Researcher: The target is a TniQ family protein from an unclassified Leptolyngbya, possibly a single domain of it.

Target sequence: MAGYLYRLRLQNAVSAPSSLSESLGLGIALNRWEKFRFNPFPTEEELALLSEFCGETVERLLESLPPEHERKRFMIDTLRLCAACCVEAPYHRLKWQFNSVEGCDRYKIRLLSRCPGCKKKFAIVSKLWTQGECSCGMLLTRMVKYQAKY

Starting minibinder: MKLTERQKDLLFFAFMIALPRILEKYSKEDPKEVGMNSYLYYMAFEEFLETGDIDKLRENVKEIQKDSKNKEMGEDMLNVVDKLKKVVKKMQQ

This is the structural model for those sequences.
């Protein structure tokens, strides 16, 4: 079943992301991204367990969290990305969803919340990750030119 | 077994740190393949969060690996799943 579902998603991943999610009953799983919150913030015991799971030190986990004074703020619902980072490696980084993060710390440029070509918000399921382009055809490499220095 | 909403949030946070680290190791050679696989591994993980079925997650990761060109990335993902199994057991104690 699962192998069939993943092969089916591979066939449909670039054409109808929201439709595929609804057809397979995965809409609840995708909604987690929009509802993600740390309230209350992870305890030291919880961080130790997560460190064991992900293979990162507790110190590195803490570096991936917003500063303590920012921890009660909501994550941004709109998907944001650094196109330059995605050209290098085409996957989303969680830190881009923190309200306190103004830009990409690797390239010191502002994040994009919309495709500069078609002005539509980025979708979680999209050709960005598989083909390096928006559904409108605009390439990630071209999007980099629209990321202002901050 | 069922995961609490807190456990789902904690495991989601840790996975969003672990997955990119693994993907970065392989993305220079074949970034499009790595991108497609990252989406599939992420969706398998989200299904696990909703069902609590770790054995099914492992099966799904193996299936993705079988169909992928990058077997080494799949092995790293299986290692993550095996660590996840130990952590989930501790969370249930």
């Amino acid at each position: 079943m699962a192998g069939y579902l993943y092969r089916l998603r591979l066939q449909n991943a670039v054409s109808a992301p929201s439709s595929l999610s609804e057809s397979l009953g995965l809409g609840i799983a995708l909604n987690r991204w929009e509802k993600f919150r740390f309230n209350p913030f992870p305890t030291e015991e919880e961080l130790a367990l997560l460190s064991e799971f992900c293979g990162e030190t507790v110190e590195r986990l803490l570096e991936s969290l917003p500063p303590e004074h920012e921890r009660k703020r909501f994550m941004i619902d709109t998907l944001r990305l650094c196109a330059a980072c995605c050209v290098e490696a085409p996957y989303h980084r969680l830190k881009w969803q923190f309200n306190s993060v103004e830009g990409c710390d690797r390239y010191k440029i502002r994040l994009l919340s919309r495709c500069p070509g078609c002005k539509k918000k980025f979708a979680i399921v999209s050709k960005l990750w598989t083909q390096g382009e928006c559904s409108c055809g605009m390439l990630l490499t071209r999007m980099v030119k629209y990321q202002a220095k901050y | 077994m069922k995961l609490t909403e807190r456990q789902k949030d904690l495991l989601f946070f840790a996975f969003m740190i672990a997955l990119p680290r693994i993907l970065e190791k392989y993305s220079k050679e074949d970034p499009k393949e790595v991108g497609m696989n990252s989406y599939l591994y992420y969706m398998a993980f989200e299904e696990f969060l909703e069902t609590g079925d770790i054995d099914k997650l492992r099966e799904n990761v193996k299936e993705i690996q079988k169909d992928s060109k990058n077997k080494e990335m799949g092995e790293d993902m299986l290692n993550v799943v095996d660590k996840l199994k130990k952590v989930v057991k501790k969370m249930q104690q």

Modeller: All the structures and binding effects here come from computation, not measurement.

Researcher: Is the binder predicted to bind better with p.Leu10Lys?

Modeller: No, worse. This position is in the binder's first helix, but neither version docks convincingly, so contacts cannot explain why. We keep the starting sequence.

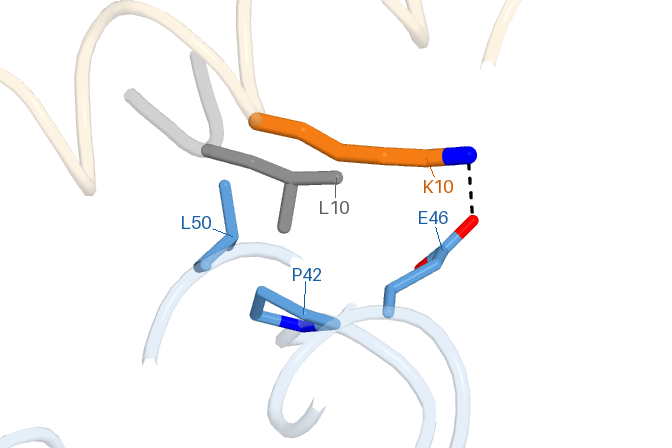
The binder's p.Leu10Lys near target Pro42, Glu46 and Leu50, with the old side chain gray, the new one orange and target residues blue. These views use one predicted model apiece and draw its polar contacts as dashes; a bond that most other predictions lack is treated as absent in the text.

Researcher: Say we engineer in p.Pro20Asp and p.Lys56Arg. Gain, loss or no real change?

Modeller: A predicted gain, making this the working design. A credible pose emerges, with binder Asp20 hydrogen-bonding to the backbone of target Lys95. Arg56, in the third helix, sits near a like charge, target Arg7. Removing proline may steady the first helix, though the mutations are not separated here.

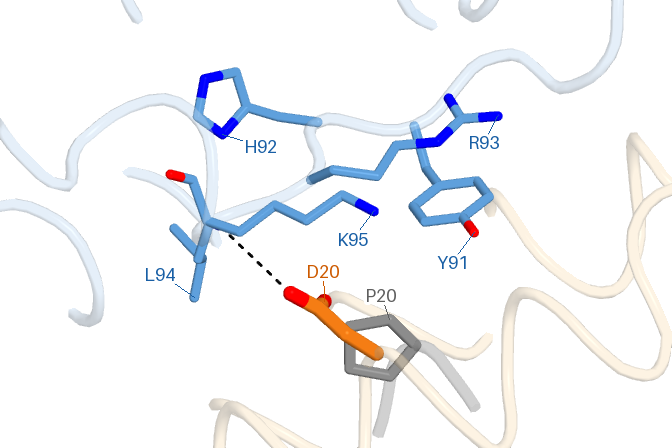
The binder's p.Pro20Asp beside target residues Tyr91 to Lys95.

Researcher: Tell me whether combining p.Asp9Val, p.Ala14Val and p.Leu84Ile gains or loses affinity.

Modeller: It loses a great deal of predicted affinity, and no reliable pose remains. Asp9 previously lay against target Phe36 and Phe38, Ala14 against Leu50, Phe53 and Cys54, and Leu84 against Phe53. The new beta-branched side chains may suit these helices poorly, but none can be blamed alone.

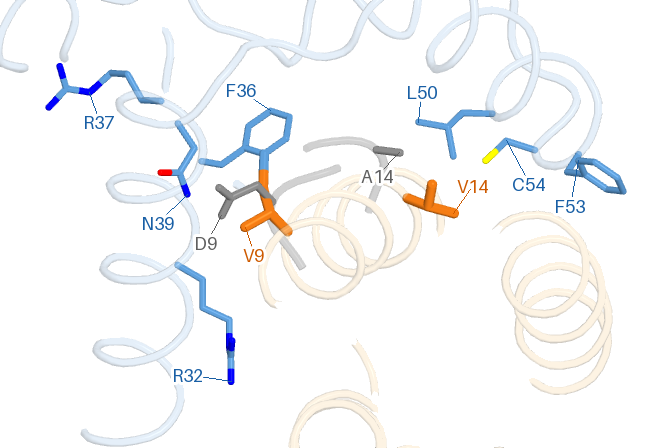
The binder's p.Ala14Val and p.Asp9Val, with target residues including Phe36, Leu50, Phe53 and Cys54.

Researcher: With p.Ala18Gly and p.Leu40Phe, do we retain, exceed or fall short of the working design's binding?

Modeller: We roughly retain it in the prediction, so neither is adopted. Gly18 loosens alanine's contact with target Cys54, and Phe40 loses leucine's faint contact with target Tyr6 and Ala13. As the pose shifts, a new salt bridge from binder Asp20 to target Arg60 may offset lost aromatic packing.

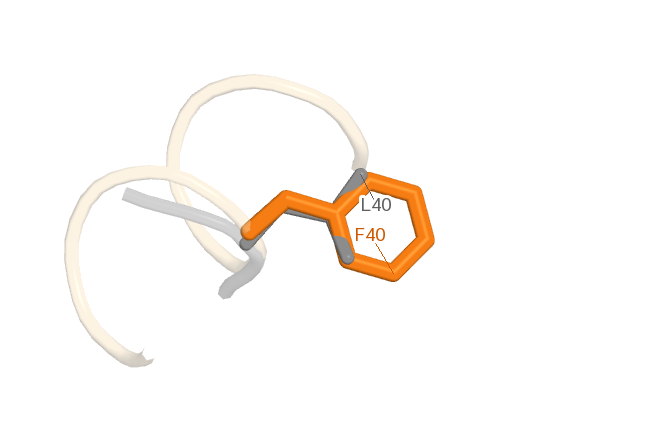
The binder's p.Leu40Phe, with the old binder laid onto the new pose and no target residue close enough to draw.

Researcher: Is p.Met36Lys expected to keep, gain or lose binding?

Modeller: It is likely to gain, and it joins the working design. This second-helix residue only grazes the target, at Glu22 before and at Trp129 and Thr130 afterwards. The benefit may be indirect, since the binder shifts and its Glu5 forms a salt bridge with target Arg32.

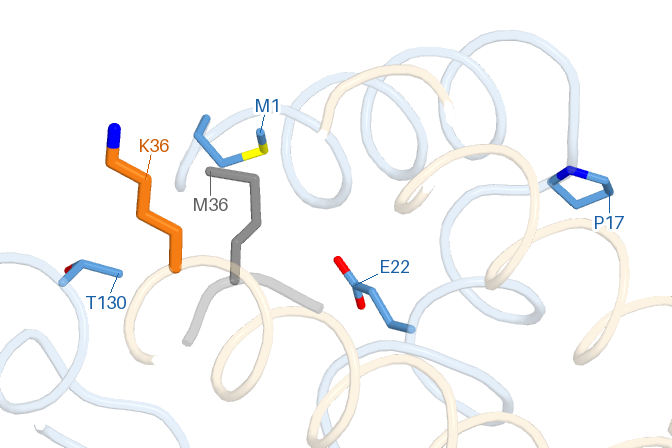
The binder's p.Met36Lys with target Met1, Pro17, Glu22 and Thr130.

Researcher: Would p.Phe15Lys be a gain or a loss?

Modeller: A predicted loss. Lysine actually packs against target Phe53, which the phenylalanine only brushed, but binder Phe13 loses target Phe74. A charge may be unwelcome beside this hydrophobic patch. Phe15 stays.

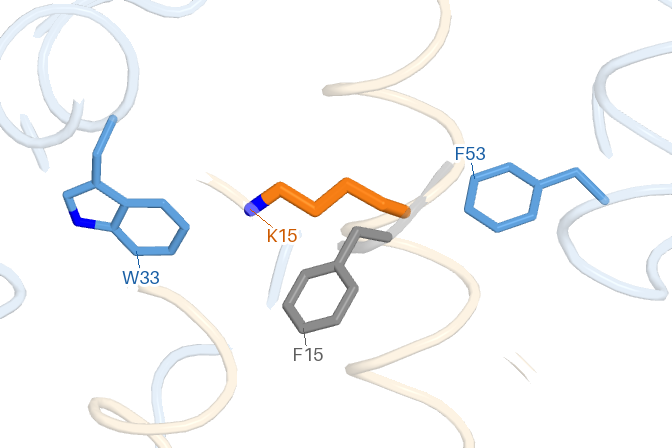
The binder's p.Phe15Lys with target Trp33 and Phe53.

Researcher: Does the binder do better with p.Lys90Ile?

Modeller: No, it is predicted to bind far worse. Lys90, in the fourth helix, lies against target Leu49 and Glu52 and forms a salt bridge with the glutamate. Isoleucine keeps only Leu49, suggesting that this site needs both reach and positive charge.

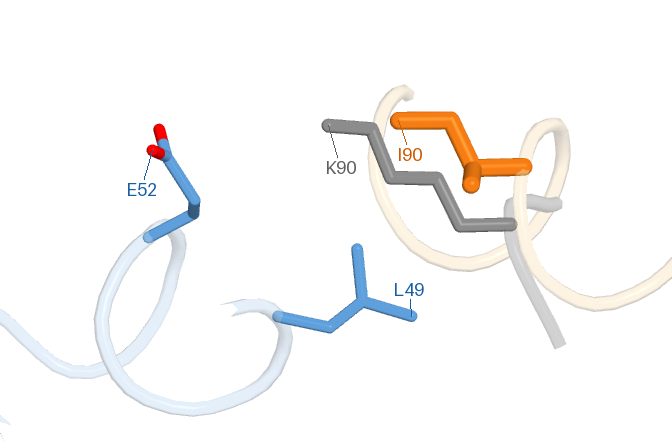
The binder's p.Lys90Ile beside target Leu49 and Glu52.

Researcher: Suppose we introduce p.Tyr42His, p.Arg56Lys and p.Lys83Arg. How does binding change?

Modeller: It improves in the prediction, and all three carry forward. Lys83 packed against target Phe53, whereas arginine hydrogen-bonds to that residue's backbone. His42 keeps target Ile124 but gives up tyrosine's contact with Trp33 and its bond to the His92 backbone. Position 56 reverts to lysine, with no lasting contact either way. Arginine's bond may help, though the credit cannot be divided.

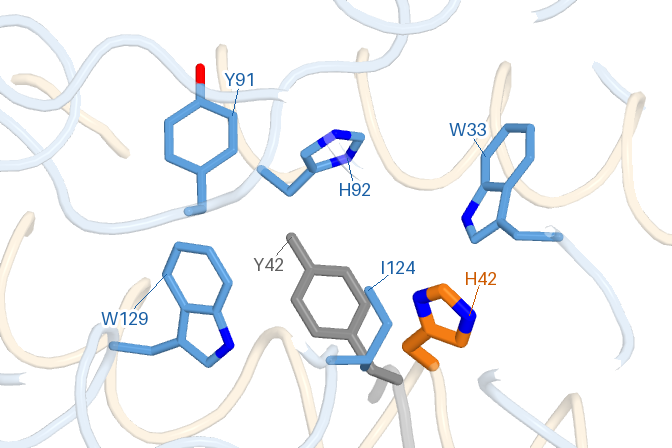
The binder's p.Tyr42His with target Trp33, Tyr91, His92, Ile124 and Trp129.

Researcher: Does the p.Gly35Pro variant gain or lose affinity?

Modeller: It loses heavily, by prediction. Glycine only skimmed target Pro90, Trp129 and Thr130. Proline presses against Pro90 and Tyr91, but the pose moves and binder Glu5 loses its salt bridge to target Arg32. The rigid ring may distort the second helix or push it aside.

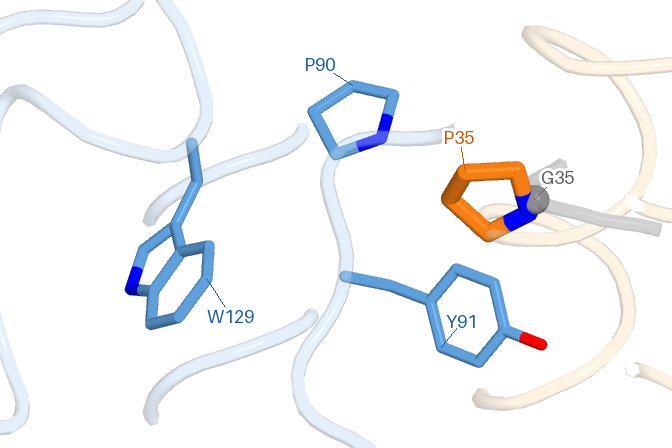
The binder's p.Gly35Pro beside target Pro90, Tyr91 and Trp129.

Researcher: Does a design with p.Leu23Tyr and p.Glu46Asp match, exceed or fall short of the working design?

Modeller: Its modelled binding falls far short. Leu23 rested on target Tyr91 and Glu46 on target Ala29, while neither replacement holds a contact in the shifted pose. Tyrosine may be too bulky or aspartate too short, but the pair does not tell us which.

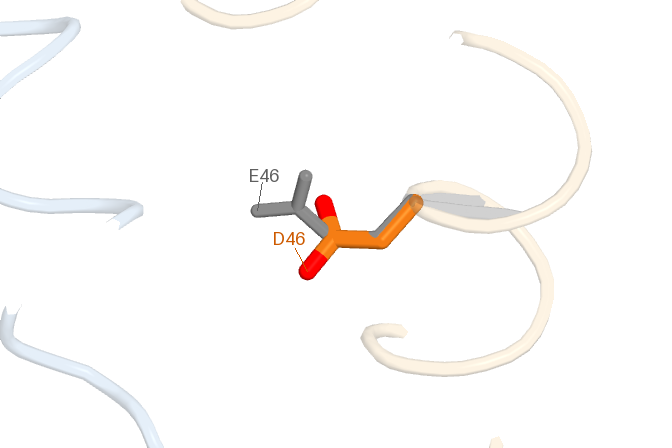
The binder's p.Glu46Asp, with the old binder overlaid on the new pose and no target residue near enough to show.

Researcher: Should we expect p.Arg83Trp to keep, gain or lose binding?

Modeller: It is likely to lose binding. Tryptophan packs against target Phe53 but lacks arginine's hydrogen bond to its backbone, and binder Leu11 and Phe15 lose touch with Phe53 too. Like the earlier lysine, it offers packing alone, so the bond seems worth keeping.

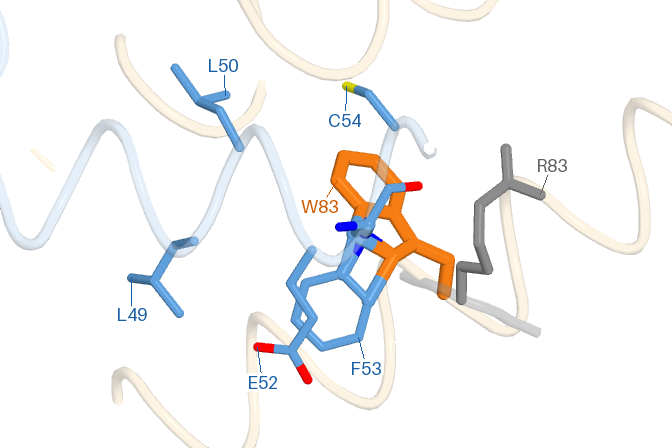
The binder's p.Arg83Trp with target Leu49, Leu50, Glu52, Phe53 and Cys54.

Researcher: Would p.Phe12Tyr help or hurt?

Modeller: It is predicted to hurt badly. Phe12, in the first helix, packs against target Trp33 and Phe36. Tyrosine contacts Arg32 and Trp33 and hydrogen-bonds to the latter, but leaves Phe36. Accommodating the hydroxyl may cost more in packing than the bond returns.

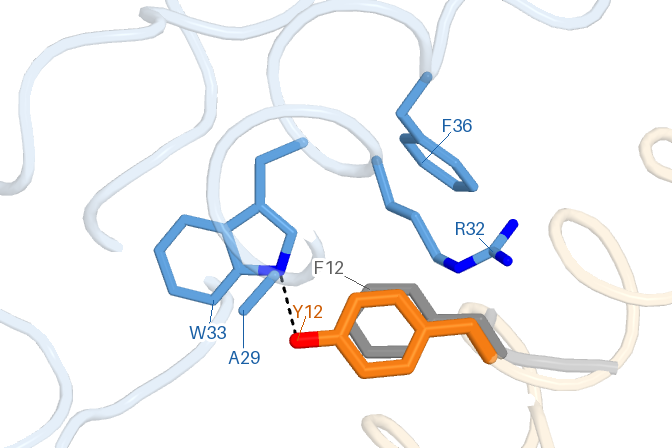
The binder's p.Phe12Tyr with target Ala29, Arg32, Trp33 and Phe36.

Researcher: Is binding any better with p.Met16Phe?

Modeller: No, the prediction is much worse. Both side chains touch target Trp33 and Leu94, so those contacts do not explain it. Binder Tyr39 and Met43 lose target Trp129 and Val125, respectively, perhaps because a stiff ring nudges the second helix where flexible methionine fits.

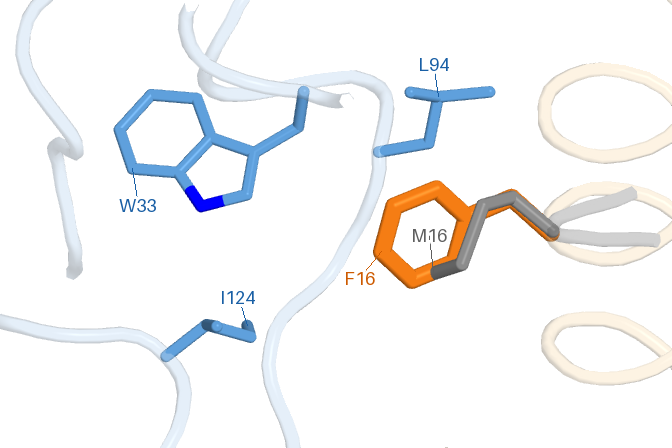
The binder's p.Met16Phe with target Trp33, Leu94 and Ile124.

Researcher: Say we put in p.Phe12Glu. Gain, loss or no real change?

Modeller: A large predicted loss. Glutamate forms a salt bridge with target Arg32 and still touches Trp33, but like tyrosine it gives up Phe36. Both results suggest that nonpolar packing matters more here than an added polar bond.

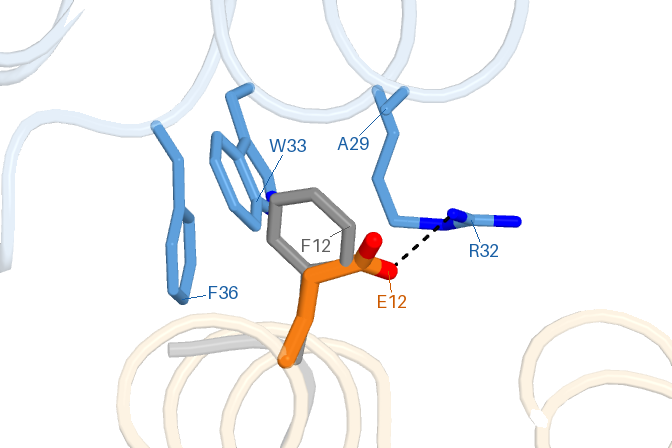
The binder's p.Phe12Glu with target Ala29, Arg32, Trp33 and Phe36.

Researcher: Tell me whether p.Ala14Gly gains or loses affinity.

Modeller: It gains predicted affinity and is kept. Alanine packed against target Leu50 and Phe53, while glycine only brushes them and Cys54. Dropping the methyl may let the first helix settle differently: binder Leu10 now reaches target Leu49, and binder Arg6 bonds to the backbone of target Asn39. The earlier valine result fits a tight space, though other mutations accompanied it.

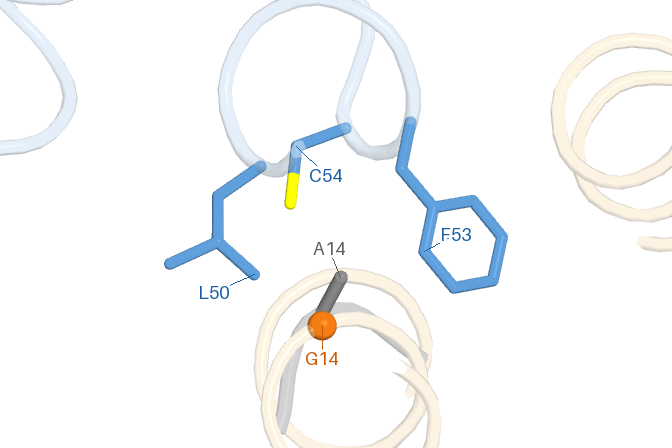
The binder's p.Ala14Gly beside target Leu50, Phe53 and Cys54.

Researcher: Which design is best overall?

Modeller: This last one, carrying p.Ala14Gly, p.Pro20Asp, p.Met36Lys, p.Tyr42His and p.Lys83Arg. It is predicted to bind far better than the start, with a confidently modelled interface.

Final sequence: MKLTERQKDLLFFGFMIALDRILEKYSKEDPKEVGKNSYLYHMAFEEFLETGDIDKLRENVKEIQKDSKNKEMGEDMLNVVDRLKKVVKKMQQ

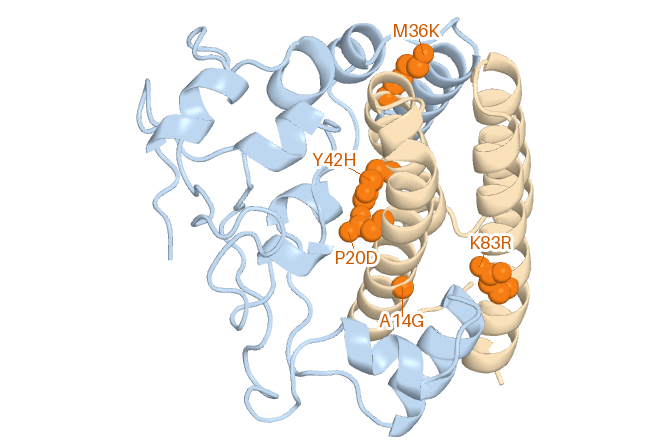
The whole final complex, with the target pale blue, the binder pale orange and side chains that differ from the start as orange spheres.

Researcher: What does this target want from a binder?

Modeller: The predictions favor a hydrophobic first helix. Binder Phe12 and Met16 cover target Trp33 and Phe36, while binder Leu10 and Phe13 meet target Phe38 and Leu50. Glycine suits position 14, and Phe15 helps surround target Phe53. From the second helix, Tyr39 packs against target Ile124 and Trp129, though it was never varied.

Polar contacts complete the modelled interface: binder Glu5 and Asp9 pair with target Arg32, and binder Lys90 with target Glu52, while binder Asp20, Glu46 and Arg83 bond to the target's backbone. Lys36 and His42 belong to the favored design, with less clear roles.

The predictions argue against polar replacements at 12 or 15, aromatic rings at 16 or 83, proline at 35, and trading the charge at 90 for a short hydrophobic side chain.